Nanobody substitutions against an antibiotic biosynthesis monooxygenase

The surface covered by the nanobody lay across helices, strands and loops of an antibiotic biosynthesis monooxygenase from Pseudonocardiaceae. It was rich in arginine, with nonpolar and neutral polar side chains in between. All structures and binding effects described here were computed, and are best read as plausible estimates rather than measurements.

Target sequence: MAIYSIWESRFPAARAAEGRALTEAIWRDMPAFDGYLGHELLVDADDPGHLLVLSQWVSREHADASLRRYATHPNAQAANSLVSEPRRRIVADRVS

Starting nanobody sequence: EVQLVESGGGLVQPGGSLTLSCAASGSISSDNIMAWYRQAPGKKRELVAGITRGGGTNYADSVKGRFTISRDNAKNSVYLQMNSLRAEDTAVYYCAVIELGRFLSHHWGQGTLVTVSS

Predicted structure:
């Protein structure tokens, strides 16, 4: 069964454009990983620095493996240096 | 709070070897990566090597075959064996712990200088 991953990132308002560009670069790289099925990059309509990425993977193991391989990548490091709080990840099953 | 203490840097001639060590203390999630990064003057910090708790490794292309990363999970320690050192390996080397739980957290050491010069 396909698994969903939700990423939440908060960037200071002054760095929102840079934070979005880094997030876009990260998710441009994700299709190369095994088990990738797709993603949506979303911005909170009330906060331009608050980004969500909803992604879909063949399994949790595939999603976790992609994270482990990418976590040391300079794009991930740069995004983590810009956020105002640690990036949050939720792994979820589809209900309906 | 996670604290990281690096050691083992120094001056070495080209072709020489060094071993870097880093001990992590504090509460660390079980799903983590320990890694070495480096920053040469005027350059961006770059990955050298990373290692998962299960022993899976990844290396920058520039160090493959010359550097070996290892970890001791019981001691929360990570090591970098650097062989066949070159002038371009001169940099400040930083230990990092990357926690991969519900929150992605990065922790950095203060760095240890490696100078490769004749």
């Amino acid at each position: 069964m396909a698994i969903y991953s939700i990423w939440e990132s908060r960037f200071p308002a002054a760095r929102a454009a840079e934070g979005r560009a880094l997030t876009e670069a990260i998710w441009r790289d994700m299709p190369a990983f095994d088990g990738y099925l797709g993603h949506e990059l979303l911005v909170d309509a009330d906060d331009p620095g608050h980004l969500l990425v909803l992604s879909q993977w063949v399994s949790r193991e595939h999603a976790d493996a992609s994270l482990r391989r990418y976590a040391t990548h300079p794009n991930a490091q740069a995004a983590n240096s810009l956020v105002s709080e640690p990036r949050r990840r939720i792994v979820a099953d589809r209900v309906s | 709070e996670v604290q990281l203490v690096e050691s083992g840097g120094g001056l070495v001639q080209p072709g020489g070897s060094l071993t870097l060590s880093c001990a992590a203390s504090g509460s660390i999630s079980s799903d983590n990566i320990m890694a070495w990064y480096r920053q040469a003057p005027g350059k961006k910090r770059e990955l050298v090597a990373g290692i998962t708790r299960g022993g899976g490794t990844n290396y920058a292309d520039s160090v493959k075959g010359r550097f070996t990363i290892s970890r001791d999970n019981a001691k929360n320690s990570v090591y970098l064996q650097m062989n066949s050192l070159r002038a371009e390996d001169t940099a400040v080397y930083y230990c990092a712990v990357i926690e991969l739980g519900r929150f992605l957290s990065h922790h950095w050491g203060q760095g240890t200088l490696v100078t490769v010069s004749s």

Residues were numbered sequentially along each chain, without an antibody numbering scheme. The binder's CDR1 and framework faced the target's helical region around R68, T72 and Q77, while CDR3 reached from there to the segment running from P86 to R89. Each round altered the best design so far, called the template, and was compared with it.

In round 1, the CDR1 substitution I33->D was predicted to bind far more weakly and was discarded. The isoleucine had rested against the target's R68, whereas the variant could not be placed reliably. Although aspartate might seem a natural partner for arginine, this position probably needed nonpolar surface against the arginine's long side chain.

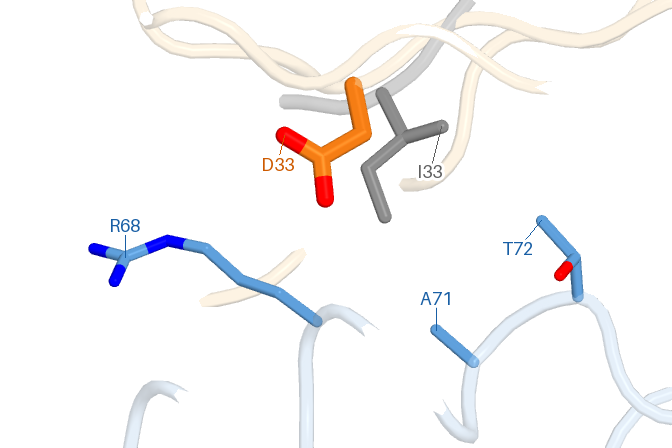
I33->D laid onto the template's pose near target R68, A71 and T72, with the old side chain gray, the new one orange and target residues blue. Dashes in these pictures mark polar contacts in a single prediction; the discussion ignores those that don't recur across predictions.

Round 2 made H106->N in CDR3, and predicted binding improved greatly. Histidine had lain against the target's N80 and hydrogen-bonded to it. Asparagine bonded to the target's Q77 instead, and the binder's W108 lost its contact with that glutamine. The smaller amide may have found better hydrogen-bond geometry in this polar patch. The variant became the template.

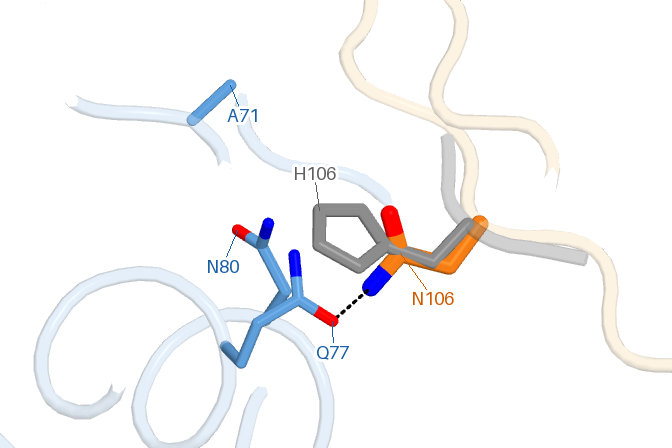
H106->N beside target A71, Q77 and N80.

In round 3, L100->V in CDR3 came out behind in the prediction. Leucine had touched both L67 and R68 of the target, but valine reached only L67. Being a carbon shorter, it apparently could not span the two helical residues, and leucine stayed.

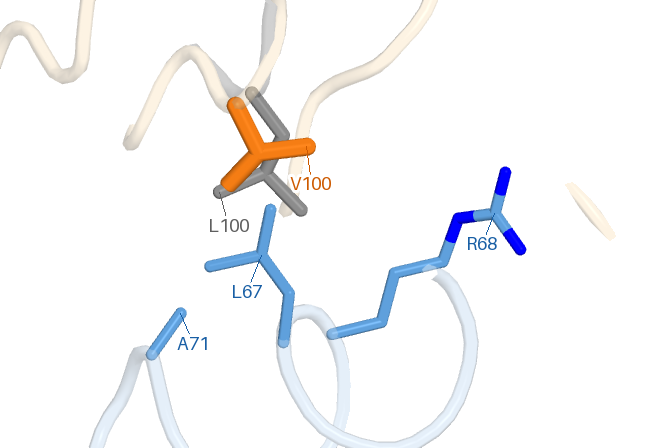
L100->V beside target L67, R68 and A71.

Round 4 combined G101->L and L104->D in CDR3. The modelled interaction became much weaker, with no dependable binding arrangement, and neither was kept. G101 had only grazed the target's R89, while L104 had packed against its W7 and paired backbone to backbone with R87. Burying a carboxylate there would probably be costly, but losing glycine's flexibility could also have disturbed the loop.

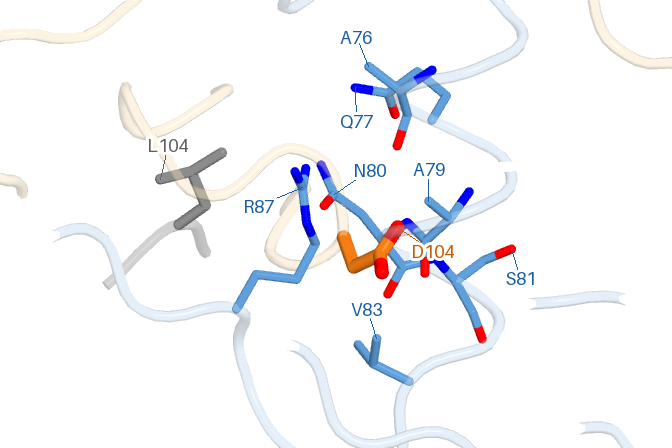
L104->D laid onto the template's pose, with target residues including Q77, N80, V83 and R87.

The CDR1 substitution D31->K, in round 5, was expected to hurt binding severely. Aspartate had formed a salt bridge with the target's R68. Lysine lost that bridge and sat near another target arginine, R60. Exchanging attraction for repulsion plausibly explained the result, and the template kept D31.

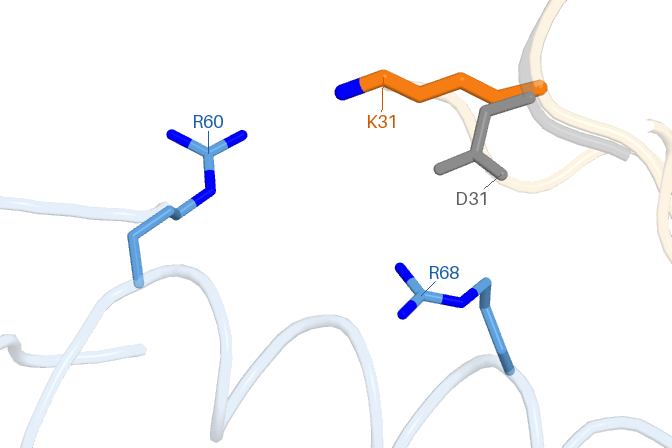
D31->K with target R60 and R68.

Round 6 paired F103->I with L104->R in CDR3, and the variant fell far behind in the prediction. In the template, F103 had lain against the target's P86 and R88, and L104 against W7. No trustworthy placement emerged for the variant, which was dropped. Either the loss of the aromatic ring or the added positive charge on an arginine-rich surface could have been responsible.

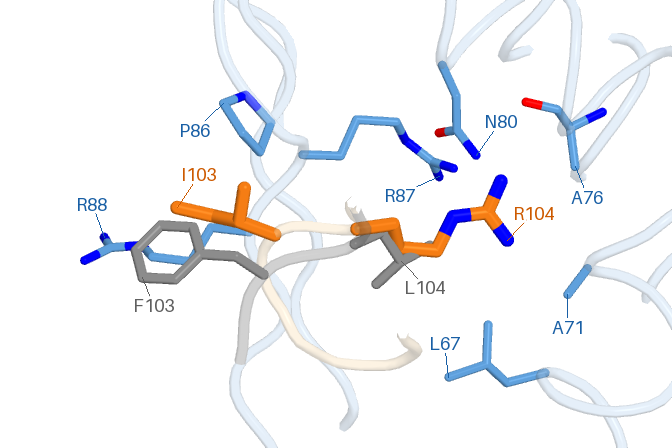
F103->I and L104->R laid onto the template's pose, with target residues including N80, P86, R87 and R88.

With L100->D in round 7, predicted binding was sharply reduced, and leucine again stayed. Its contacts with the target's L67 and R68 gave way to a complex too uncertain to interpret. As at binder position 33, a nearby arginine seemed insufficient to repay the exchange of hydrocarbon packing for a short, strongly hydrated acid.

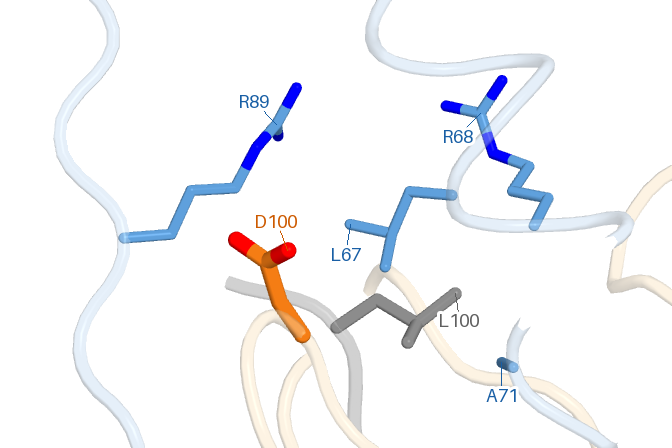
L100->D laid onto the template's pose near target L67, R68, A71 and R89.

Round 8 tried L100->I, which was predicted to bind more weakly and was set aside. Like valine, isoleucine held on to the target's L67 but lost R68. Because it matches leucine in size and hydrophobicity, shape was the likely cause: branching next to the backbone seemed to suit this site less than branching farther out.

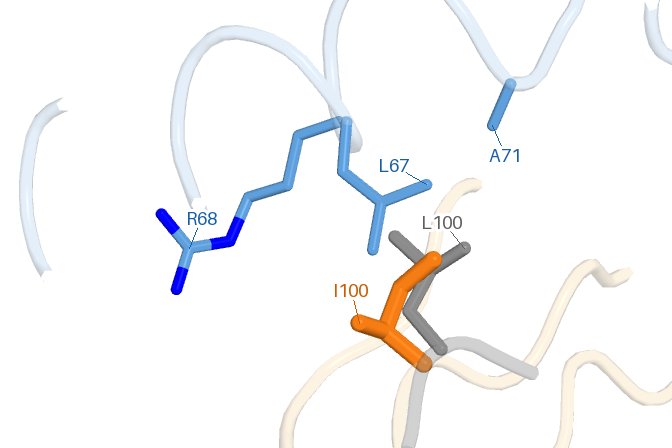
L100->I beside target L67, R68 and A71.

Round 9 introduced G56->S in CDR2 and F103->Y in CDR3, and the pair came out ahead in the prediction. Position 56 made no consistent contact with the target before or after, and tyrosine covered the target's P86 and R88 as phenylalanine had. The ring was thus preserved, but the contacts did not explain the gain or show which substitution supplied it. Both entered the template.

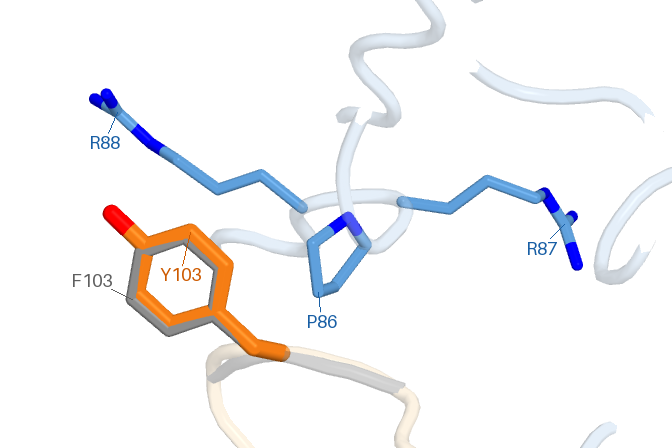
F103->Y beside target P86, R87 and R88.

In round 10, Y103->D and N106->I in CDR3 made the modelled interaction far weaker. Aspartate formed a salt bridge with the target's R88 but gave up the ring's packing against P86 and R88. Isoleucine could not hydrogen-bond to the target's Q77 and merely brushed it and N80. The binder's Y37 and L104 gained contacts with Q77 and R87, respectively. These and the new bridge apparently could not offset the losses, and the pair was rejected.

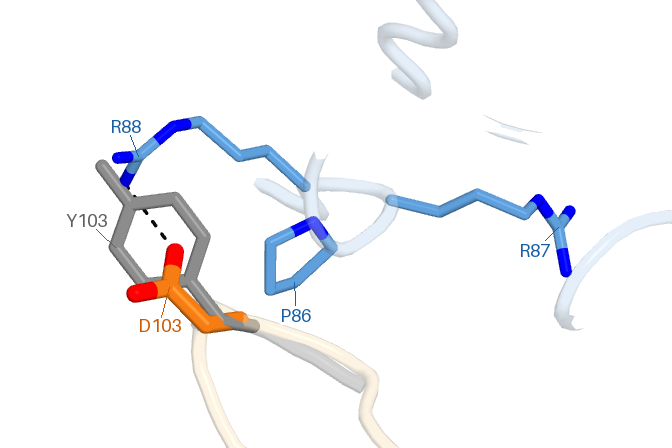
Y103->D beside target P86, R87 and R88.

The variant of round 11, S105->R in CDR3, was predicted to bind more tightly and became the template. Serine had made no lasting contact, whereas arginine lay against the target's P86. No salt bridge appeared, so the benefit probably came from a longer side chain reaching the proline ring rather than from its charge.

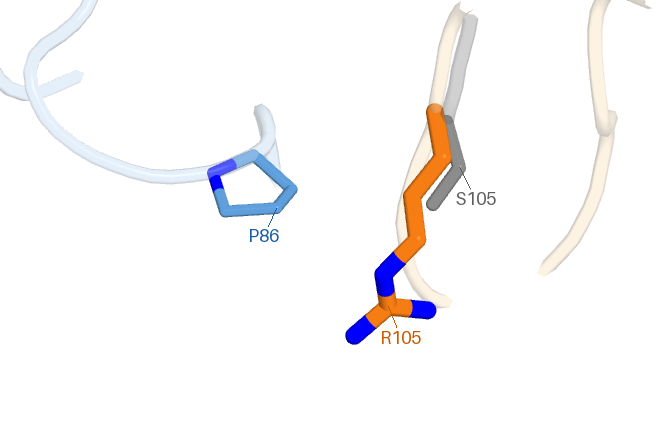
S105->R beside target P86.

Round 12 made I98->Y in CDR3, and predicted binding fell steeply. Tyrosine retained isoleucine's contacts with the target's A71 and T72, and added both packing and a hydrogen bond with Q77. The contacts alone therefore did not account for the loss. The large ring may have fitted poorly in a space suited to a compact aliphatic residue, and I98 was retained.

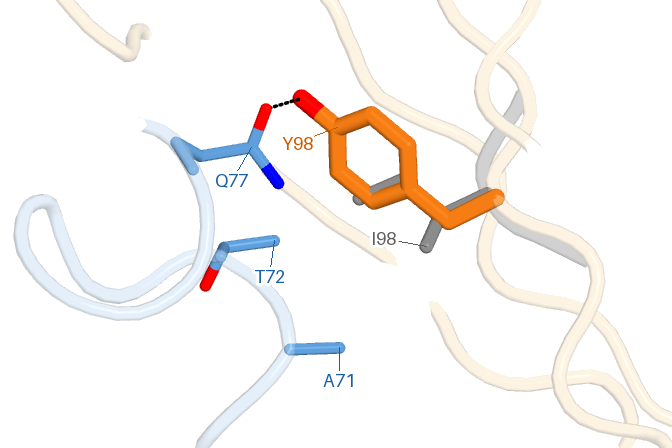
I98->Y beside target A71, T72 and Q77.

In round 13, I98->Q together with L104->W was expected to hurt binding greatly, and neither went forward. Glutamine exchanged packing against the target's A71 and T72 for a hydrogen bond to Q77. Tryptophan kept the contact with W7 and the backbone bond to R87, and also reached the target's L67, A71 and N80. Elsewhere, the binder's I33 shifted from R68 to A71 and T72, its Y37 bonded to Q77 instead of the T72 backbone, and its L47 lost T72. Added bulk, added polarity or both seemed to have shifted the way the nanobody sat.

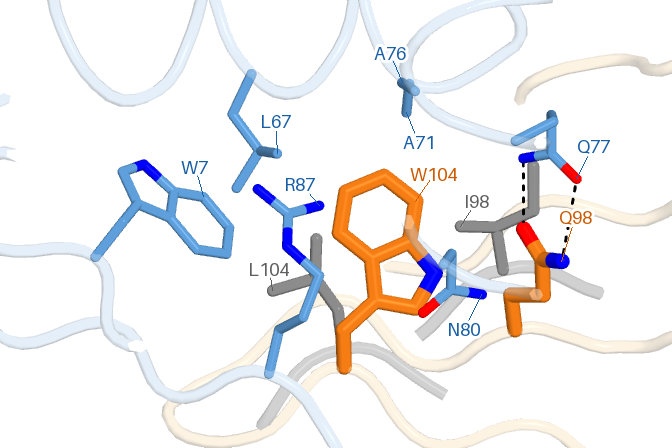
I98->Q and L104->W with target residues including W7, L67, A71, Q77, N80 and R87.

Round 14 combined S29->A in CDR1 with N58->H in CDR2, leaving predicted binding essentially unchanged. Neither residue at position 29 engaged the target consistently. Histidine lost the hydrogen bond that N58 had made to the target's T72, which suggested that this bond contributed little, unless the alanine compensated. The template remained as it was.

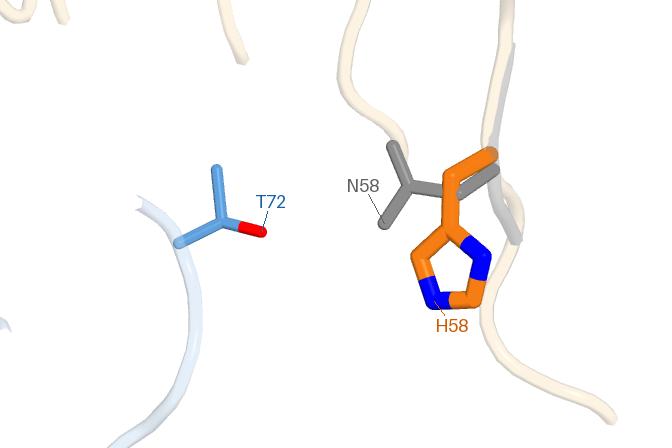
N58->H beside target T72.

The CDR3 pair Y103->P and R105->K, in round 15, came out far behind in the prediction and was discarded. Proline touched the target's P86 but no longer R88, and lysine lost arginine's contact with P86. The binder's R102 also lost its backbone hydrogen bond to the target's R89, perhaps because proline constrained the adjoining main chain. New packing by the binder's Y37, R102 and N106, against T72, I90 and N80 respectively, evidently did not make up the difference.

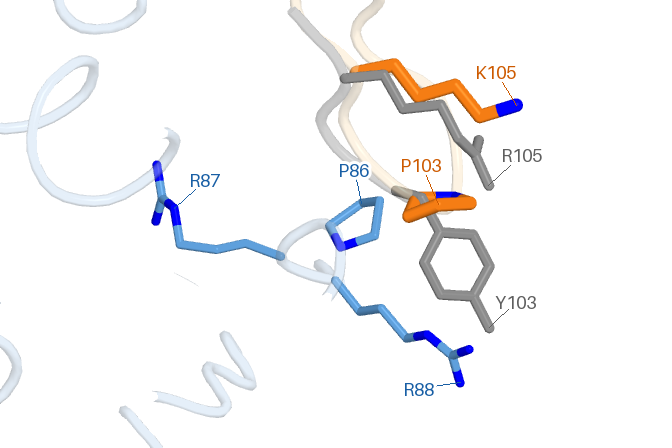
Y103->P and R105->K beside target P86, R87 and R88.

Round 16 made T52->S and N58->Q in CDR2, and the modelled interaction grew stronger. Position 52 only skimmed the target's R68 in either form. Glutamine kept the hydrogen bond to the target's T72, packed against that residue and bonded to the backbone of R69. Its extra methylene offered a plausible explanation, although the two substitutions were not tested apart. Both were carried forward.

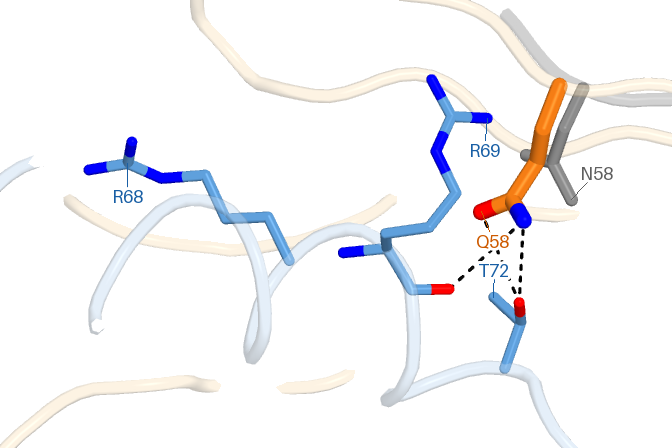
N58->Q beside target R68, R69 and T72.

In round 17, S52->W in CDR2 made no appreciable difference to predicted binding. Tryptophan settled against the target's R68, which serine had scarcely reached, and the binder's I33 gained contact with T72. However, the salt bridge from the binder's D31 to R68 disappeared. One way of engaging this arginine may simply have replaced another, and serine stayed.

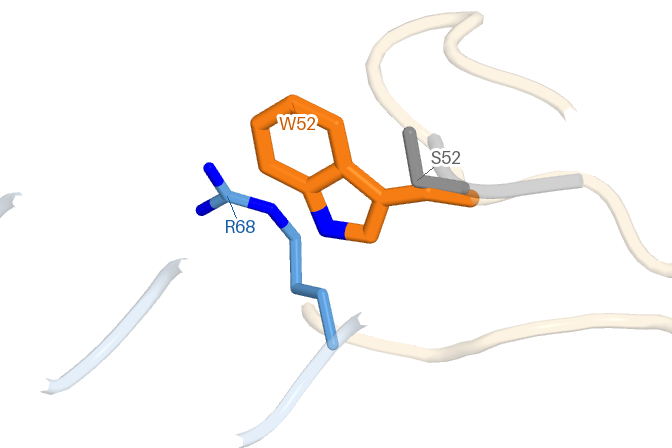
S52->W beside target R68.

Round 18 tried R105->I, which came out about level with the template in the prediction and was not adopted. Isoleucine rested against the target's P86 as arginine had. That an uncharged side chain did as well supported the inference that packing mattered more than charge here.

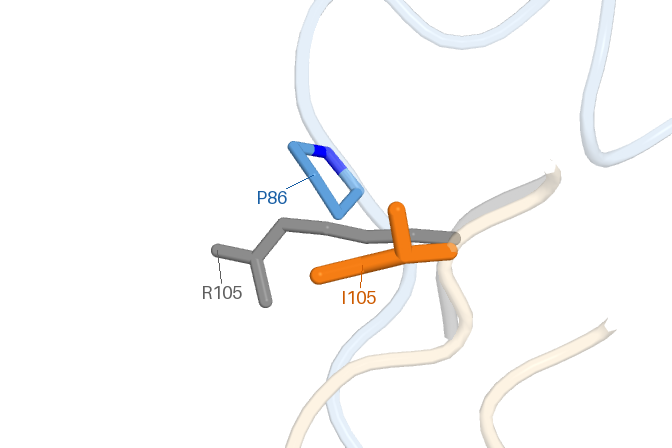
R105->I beside target P86.

With I98->L and Y103->F in round 19, the nanobody was predicted to bind more weakly, and the template was retained. Leucine still met the target's A71 and T72, and phenylalanine still met P86 and R88. The binder's L100 gained contact with A71, but its Q58 lost the bond to the R69 backbone. Altered branching at position 98 or the missing hydroxyl at 103 could each have contributed.

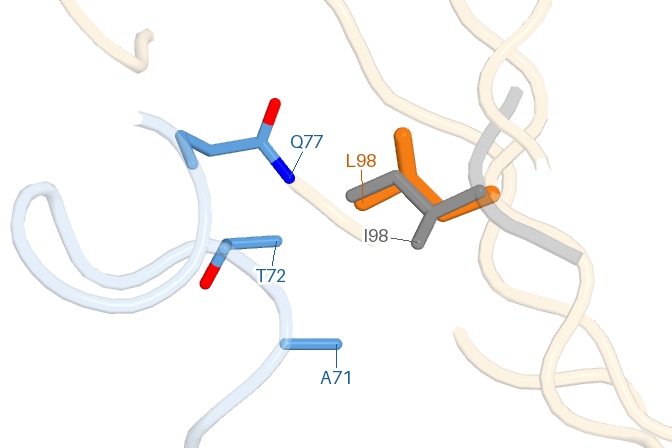
I98->L beside target A71, T72 and Q77.

The best design overall was the template established in round 16. It carried T52->S, G56->S, N58->Q, F103->Y, S105->R and H106->N, and was predicted to bind far more tightly than the starting nanobody, with a confidently modelled interface.

Final nanobody sequence: EVQLVESGGGLVQPGGSLTLSCAASGSISSDNIMAWYRQAPGKKRELVAGISRGGSTQYADSVKGRFTISRDNAKNSVYLQMNSLRAEDTAVYYCAVIELGRYLRNHWGQGTLVTVSS

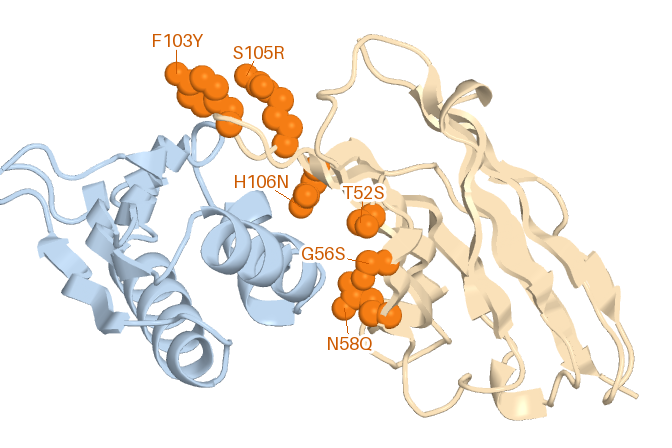
The whole final complex, with the target pale blue, the binder pale orange and side chains that differ from the start as orange spheres.

Against the target's helical region, the predictions favored aliphatic binder residues of particular shapes: I33 against R68, L100 across L67 and R68, and I98 against A71 and T72. Around these they favored well-placed polar groups, namely an acid at binder position 31 for R68, a small amide at 106 for Q77, and probably a longer amide at 58 for T72 and the R69 backbone. The framework residues Y37 and L47, never varied, also held the target's T72, and the backbone of the binder's T57 bonded to R69.

Along the target's loop and strands, the predictions favored a CDR3 whose R102 and L104 paired through their backbones with R89 and R87. The preferred side chains were leucine at 104 against the target's W7, an aromatic ring at 103, probably best as tyrosine, over P86 and R88, and a residue at 105 able to pack against P86, with arginine and isoleucine serving about equally.

The predictions disfavored acids in place of the nonpolar contacts, despite the target's many arginines, as well as a positive charge at binder position 31, branching next to the backbone at 100 and a bulky ring at 98. Variants with proline at 103, or with a charged residue or tryptophan at 104, also fared poorly, though each carried a second substitution. Added contacts tended to improve predicted binding only when the main existing packing and backbone pairing survived.